# Reading a minibinder's interface with a MerR-family regulator

The target is a MerR-family transcriptional regulator from Actinomycetes, possibly a single domain of it. Its site combines helices and loops, with hydrophobic side chains lying among polar and charged ones.

Target sequence: MSEEQIIACALGGDEQADRTEQWRRLLTTAIRSEPVREGIRFVLPVEMSGQIATLAVAEQRCCPFFDFTLRLADGRLAFEVRAPAQAATLVADLFGT

Starting 63-residue minibinder: SDEEALKRLYEAYDAKVEEARRLAREAGGGEEEARKILVIDFEYRRILNRMIVLEEKLERERN

Co-folded model of the target and the binder:
Amino acid sequence: MSEEQIIACALGGDEQADRTEQWRRLLTTAIRSEPVREGIRFVLPVEMSGQIATLAVAEQRCCPFFDFTLRLADGRLAFEVRAPAQAATLVADLFGT
Amino acid sequence: SDEEALKRLYEAYDAKVEEARRLAREAGGGEEEARKILVIDFEYRRILNRMIVLEEKLERERN
């Protein structure tokens, strides 16, 4: 990862809060969460979609192995994150309940 | 070789984990604090990404 990539990765989203806190702040609005194969699925108010997408894009710059799915339907956002088994601890630490 | 590169990545991964544990101990914390240090470490994420890419490449070559 180039020095510019490392700086961009570190500054993605809100530079005043670490990435763990950035995710926690958004995902605390989740109506529910549940484990899925290789990840976690959250259901949030659909109004959260913009902020979730912005942070997910920033997260992918650091961790291209994250597979994010956003499904907007029926006034809800279904947000899923999946990753290979090697990243299971990181998934738990970033997105865990 | 790709196998040798992967072994070096595993060594780098272990070194990052041990560094996080050392920093956690210096701050009076344990494993939970070490994991918090590690999760925001961008080099740790870079090592994981390279391990995943290389492991997938080697798995394809075996199958």

All structures and binding effects here are computed, not measured. Mutations are always in the binder, and target residues are labelled as such. Each variant is built on the reference, the best design so far, and replaces it only if predicted to be better.

## V to I at position 39, I to V at 40, L to I at 48

Problem: Does this variant hold on to the target more tightly?

Solution: Seemingly yes, by a large predicted margin. On helix 2, the larger I39 trades target L94 for T20 while keeping L90 and D93, and the smaller V40 moves from target D18 to A17. On helix 3, I48 stays against target F65 and L90 but exchanges Q86 for A87. All three remain hydrophobic, suggesting a better fit of shape, though none can be credited alone. This variant becomes the reference.

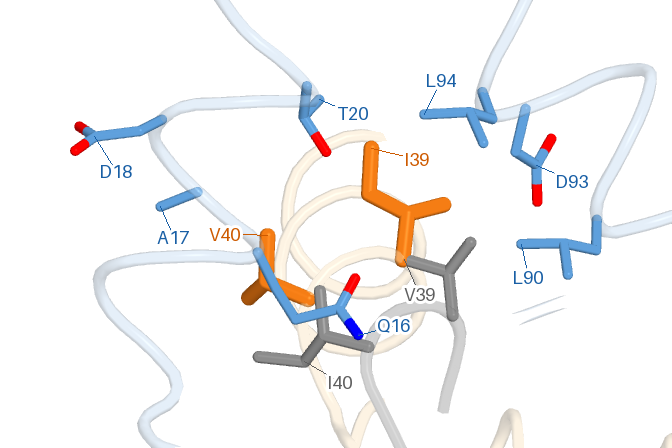
V to I at position 39 and I to V at 40 (old side chains gray, new orange) near target A17, T20 and L90 (blue). Dashes in these pictures mark polar contacts in a single prediction; the description keeps to bonds found in a majority of the models.

## F to G at position 42, R to L at 46, N to Q at 49

Problem: Would these helix 3 mutations be considered affinity-maturing?

Solution: Yes, predicted affinity matures greatly. Q49, one carbon longer than N, hydrogen-bonds to the backbone of target I7 and adds packing against I6 and P64. G42 gives up contact with target A10, while L46 only grazes the target. Elsewhere, I52 and V53 gain contact with target M1, and R45 no longer sits near the like-charged target R19. Better engagement of the target's N-terminus plausibly contributes. All three mutations join the reference.

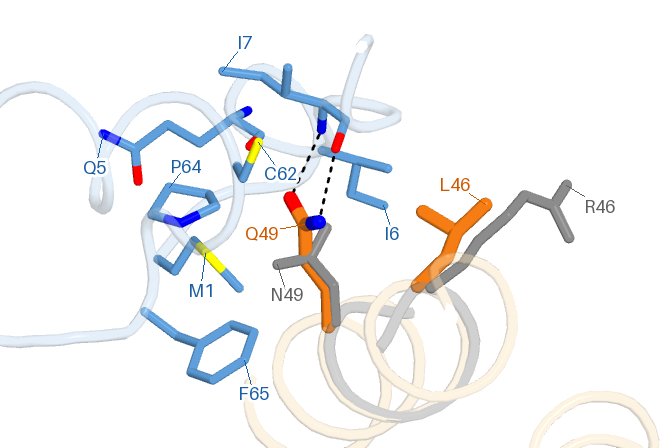
N to Q at position 49 and R to L at 46, near target I6, I7 and F65.

## Y to R at position 10, R to K at 35, M to Q at 51

Problem: Can these mutations be regarded as beneficial for engaging the target?

Solution: No, they are predicted to be inconsequential. Position 10 makes no lasting contact either way. K35 still touches target D93 but loses the salt bridge, and Q51 merely brushes target Q86, where M51 packs. Both interactions seem dispensable here. The reference stays.

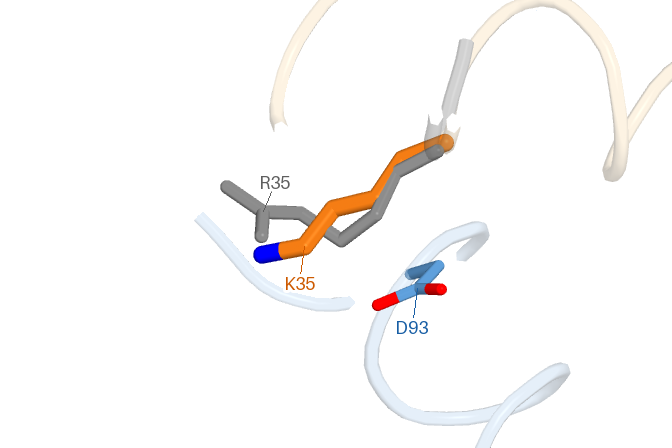
R to K at position 35, beside target D93.

## Y to L at position 44, V to I at 53, E to N at 56

Problem: Would these mutations help or hurt the interaction?

Solution: Hurt, badly, with no reliable binding mode predicted. In the reference, V53 nestles against the target's N-terminus and E56 hydrogen-bonds to the backbone of target M1. A bulkier I53 or shorter N56 may spoil that fit.

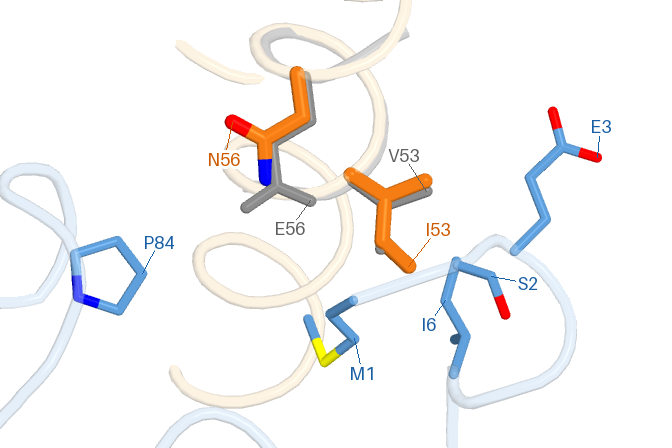
V to I at position 53 and E to N at 56, overlaid on the reference pose near target M1 and I6.

## Y to F at position 13, R to L at 35, I to K at 52

Problem: Does this variant grip the target more tightly?

Solution: Seemingly not; its predicted grip loosens sharply and its placement is uncertain. I52 normally lies among target M1, F65, P84 and Q86, largely nonpolar surroundings that probably disfavor a charge. L35 also cannot form a salt bridge.

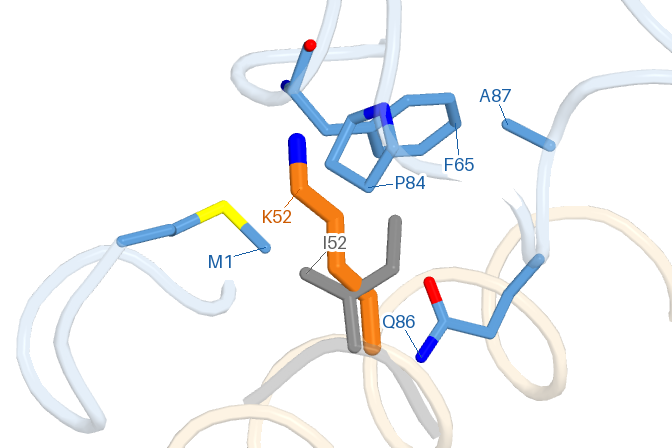
I to K at position 52, overlaid on the reference pose near target F65 and P84.

## Q to F at position 49, I to K at 52, E to R at 61

Problem: Would these mutations count as affinity maturation?

Solution: No, predicted affinity erodes severely, and no dependable pose emerges. Besides the charge at 52, the F49 side chain cannot hydrogen-bond to target I7. Position 61 has no stable contact to lose.

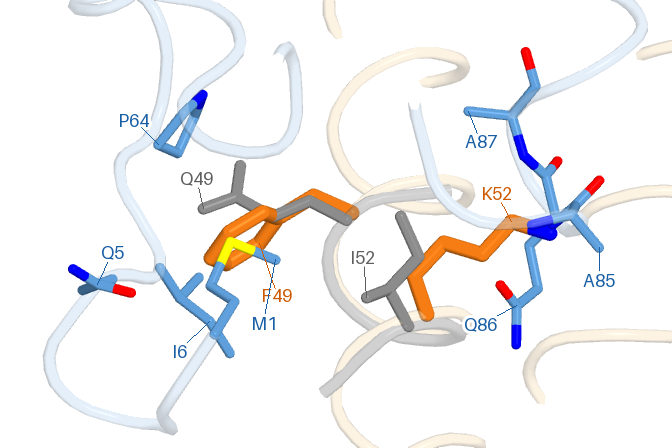
Q to F at position 49 and I to K at 52, overlaid on the reference pose near target I6 and Q86.

## I to V at position 39, I to L at 48, M to R at 51

Problem: Is this combination beneficial for engagement?

Solution: No, it is predicted to be highly detrimental. V39 loses target T20, L48 loses target F65, and R51 only skims target Q86. The unchanged Q49 also loses its backbone hydrogen bond, suggesting that small packing changes spread across the interface.

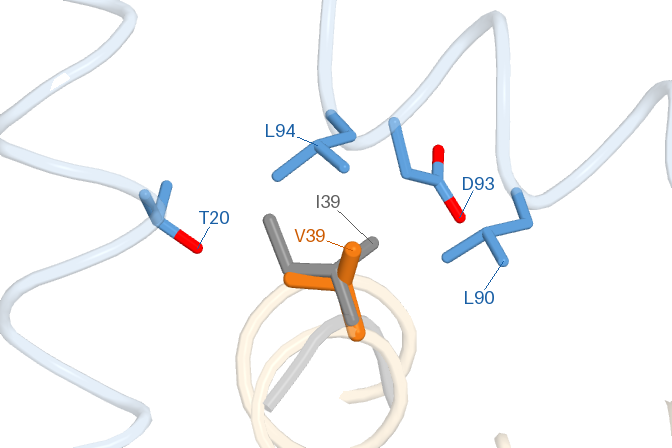
I to V at position 39, near target T20, L90 and L94.

## I to M at position 48, Q to H at 49, E to L at 56

Problem: Would this set help or hurt binding?

Solution: Hurt, greatly, in the prediction. The binder shifts: M48 leaves target F65, H49 bonds to the backbone of target C62 instead of I7, and L56 moves from target M1 to F65, P84 and Q86. These new contacts apparently cannot compensate, as helix 2 also loses packing.

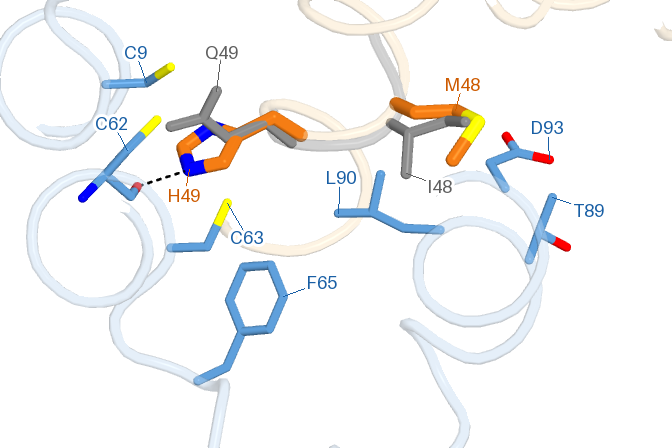
Q to H at position 49 and I to M at 48 near target C62 and L90, with the old binder overlaid on the new pose.

## L to Y at position 46, I to Y at 52, E to L at 55

Problem: Does this variant hold on more firmly?

Solution: Seemingly not; its modelled grip is far looser, with no trustworthy pose. The Y52 ring may crowd the space I52 fills, and L55 cannot keep E55's hydrogen bond to target Q86.

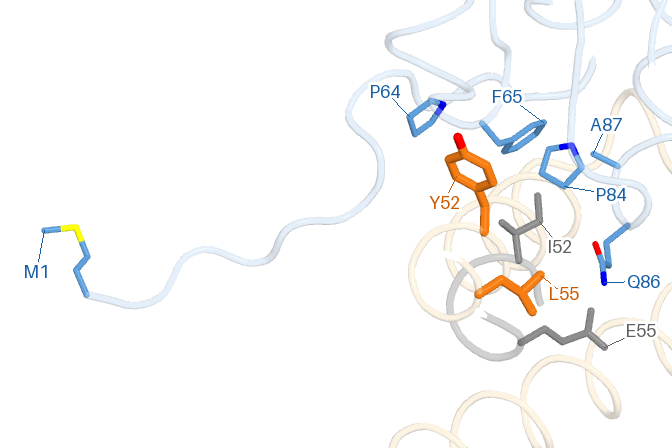
I to Y at position 52 and E to L at 55, near target F65 and Q86.

## Y to F at position 13, R to I at 35, I to V at 39

Problem: Would this be an affinity-maturing combination?

Solution: No, computed affinity erodes steeply and the docking is uncertain. I35 has no charge to pair with target D93, and V39 may fall short of target T20, together perhaps loosening helix 2.

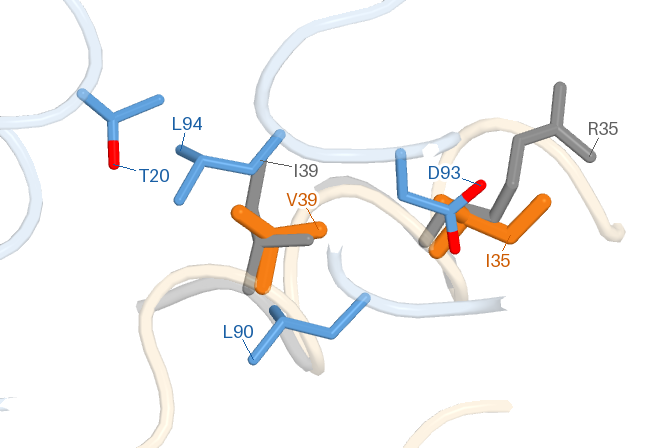
I to V at position 39 and R to I at 35, overlaid on the reference pose near target T20 and D93.

## R to H at position 45, L to F at 46, I to L at 48

Problem: Can these mutations be called beneficial for engagement?

Solution: No, they are modelled as very detrimental, leaving no convincing pose. The shorter, mostly neutral H45 is unlikely to replace R45's salt bridge with target E59, and L48 alters the branching beside target F65.

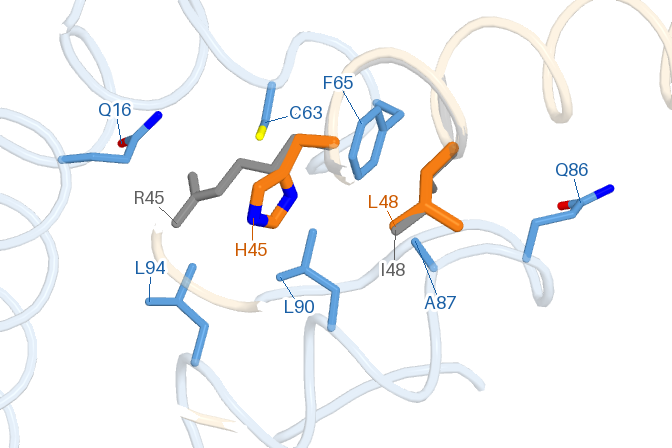
R to H at position 45 and I to L at 48, overlaid on the reference pose near target Q16 and F65.

## Y to F at position 13, I to L at 48, I to K at 52

Problem: Would this trio help or hurt the interaction?

Solution: Hurt, heavily, and the predicted placement is unreliable. Y13 scarcely reaches the target, so changing both isoleucines that meet target F65 is the likelier cause.

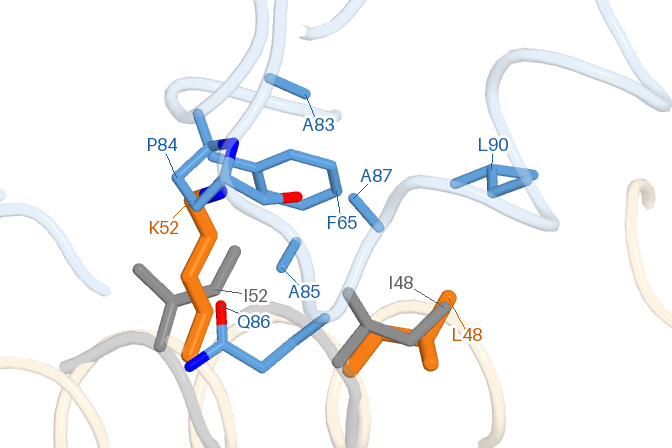
I to K at position 52 and I to L at 48, overlaid on the reference pose near target F65 and L90.

## R to Q at position 35, Q to I at 49, V to I at 53

Problem: Does this variant hold the target more tightly?

Solution: Seemingly not; its predicted grip slackens greatly, without a clear pose. I49 lacks the amide that bonds to target I7, while Q35 removes the charge facing target D93 and I53 adds bulk near target M1.

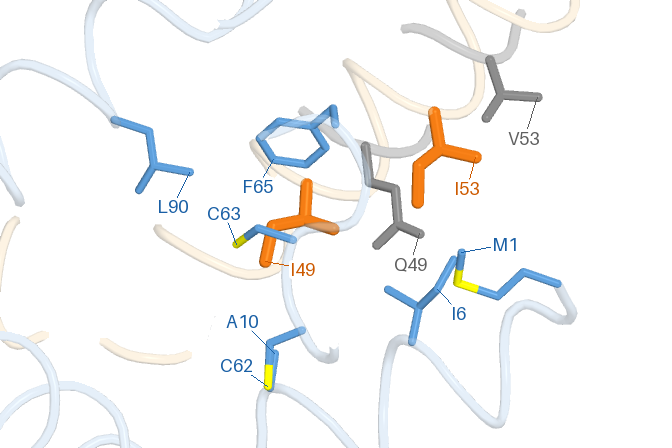
Q to I at position 49 and V to I at 53, near target M1, I6 and F65.

## R to K at position 35, R to T at 50, I to L at 52

Problem: Would these mutations mature affinity?

Solution: No, predicted affinity falls sharply and the pose is unresolved. K35 is tolerated in an earlier variant, so suspicion falls on shortening R50, which rests against target I6, or reshaping I52 beside target F65.

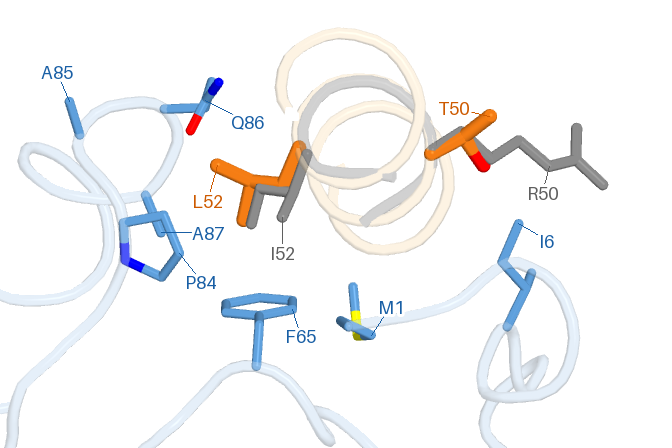
I to L at position 52 and R to T at 50, overlaid on the reference pose near target I6 and F65.

## V to D at position 40, E to V at 55, E to Q at 56

Problem: Is this set beneficial for engaging the target?

Solution: No, it is predicted to be strongly detrimental, with no settled pose. D40 puts a charge where V40 meets target Q16 and A17, and V55 cannot hydrogen-bond to target Q86. Q56 might weaken the bond to target M1.

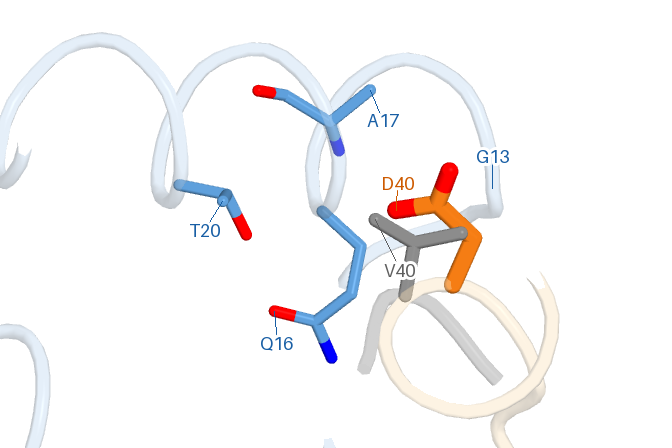
V to D at position 40, overlaid on the reference pose near target Q16 and A17.

## L to Y at position 46, I to L at 48, E to L at 56

Problem: Would this combination help or hurt?

Solution: Hurt, with much weaker predicted binding. The binder repositions, with Y46 on target C9 and A10, L48 off target F65, and helix 2 losing contacts. L56 again settles on target F65, P84 and Q86, hinting that a hydrophobic residue here encourages a competing arrangement.

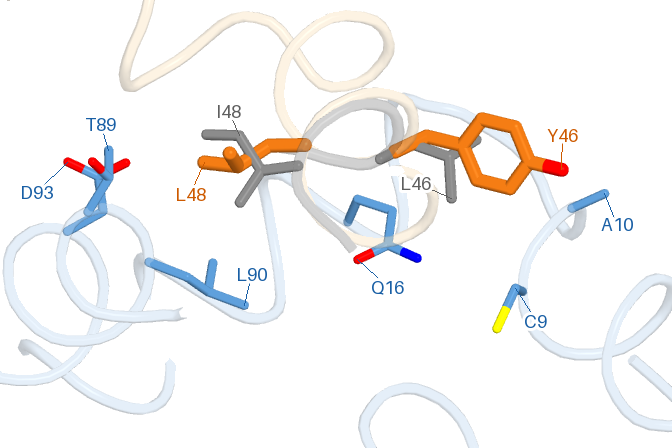
I to L at position 48 and L to Y at 46 near target C9 and L90, with the old binder overlaid on the new pose.

## V to A at position 40, V to E at 53, E to Q at 55

Problem: Does this variant cling more tightly?

Solution: Seemingly not; its computed grip is far weaker and its pose doubtful. E53 may repel target E3, which V53 touches, and A40 offers target A17 less surface.

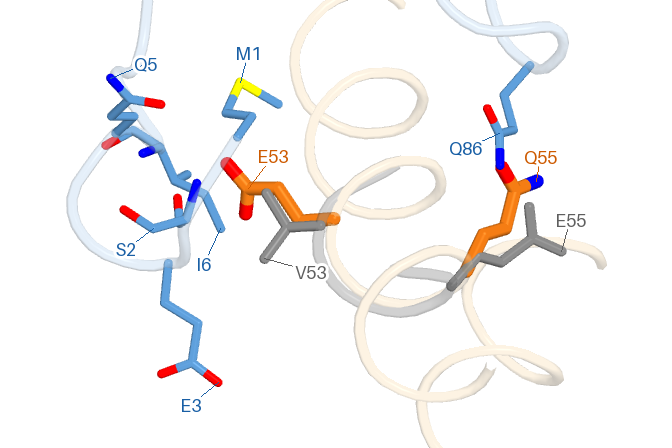
V to E at position 53 and E to Q at 55, overlaid on the reference pose near target E3 and Q86.

## M to L at position 51, V to T at 53, E to F at 55

Problem: Would this set be considered affinity-maturing?

Solution: No, predicted affinity erodes greatly, with no credible pose. M51 and E55 both meet target Q86, and F55 cannot supply the hydrogen bond. T53 brings a hydroxyl that may suit target M1 and I6 poorly.

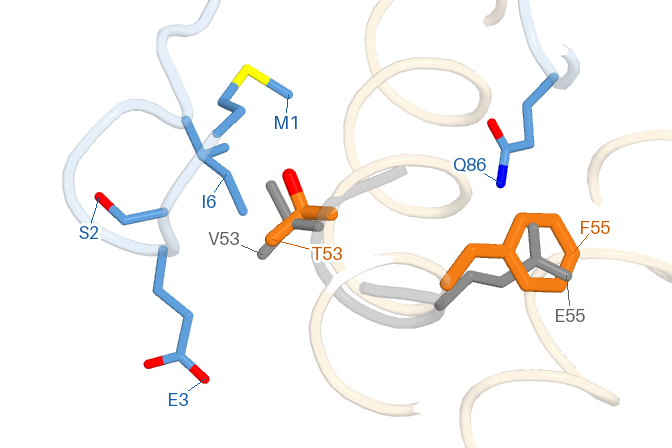
V to T at position 53 and E to F at 55, overlaid on the reference pose near target I6 and Q86.

## The final design

The second variant is the best overall, predicted to bind far better than the start and with a confident interface. It carries forward I39, V40, G42, L46, I48 and Q49.

Final sequence: SDEEALKRLYEAYDAKVEEARRLAREAGGGEEEARKILIVDGEYRLIIQRMIVLEEKLERERN

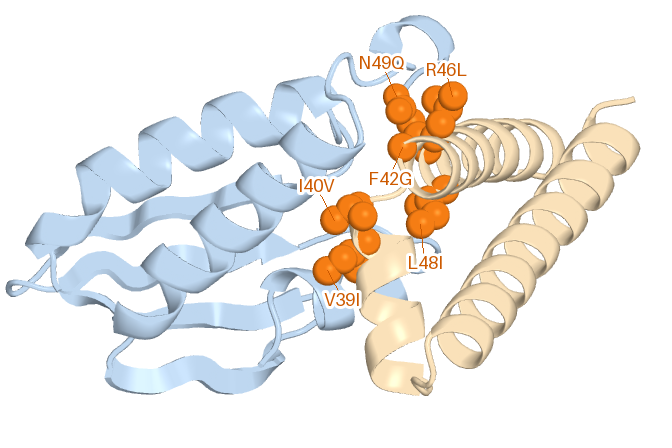
The final complex, with the target pale blue, the binder pale orange and mutated side chains as orange spheres.

## What this target wants

The predictions favor isoleucines at binder positions 39, 48 and 52, covering the hydrophobic surface around target F65 and L90, flanked by compact valines at 40 and 53. They also favor long polar side chains around that core: Q49 and E56 for the backbone of target I7 and M1, E55 for target Q86, and R45 for target E59. R35 and K57 pair with target D93 and E3, although K appears acceptable at 35.

They disfavor variants that put charge at 40, 52 or 53, swap the core isoleucines even for close relatives, or make 49, 55 or 56 hydrophobic. Because mutations always arrive together, each single-position preference remains an inference.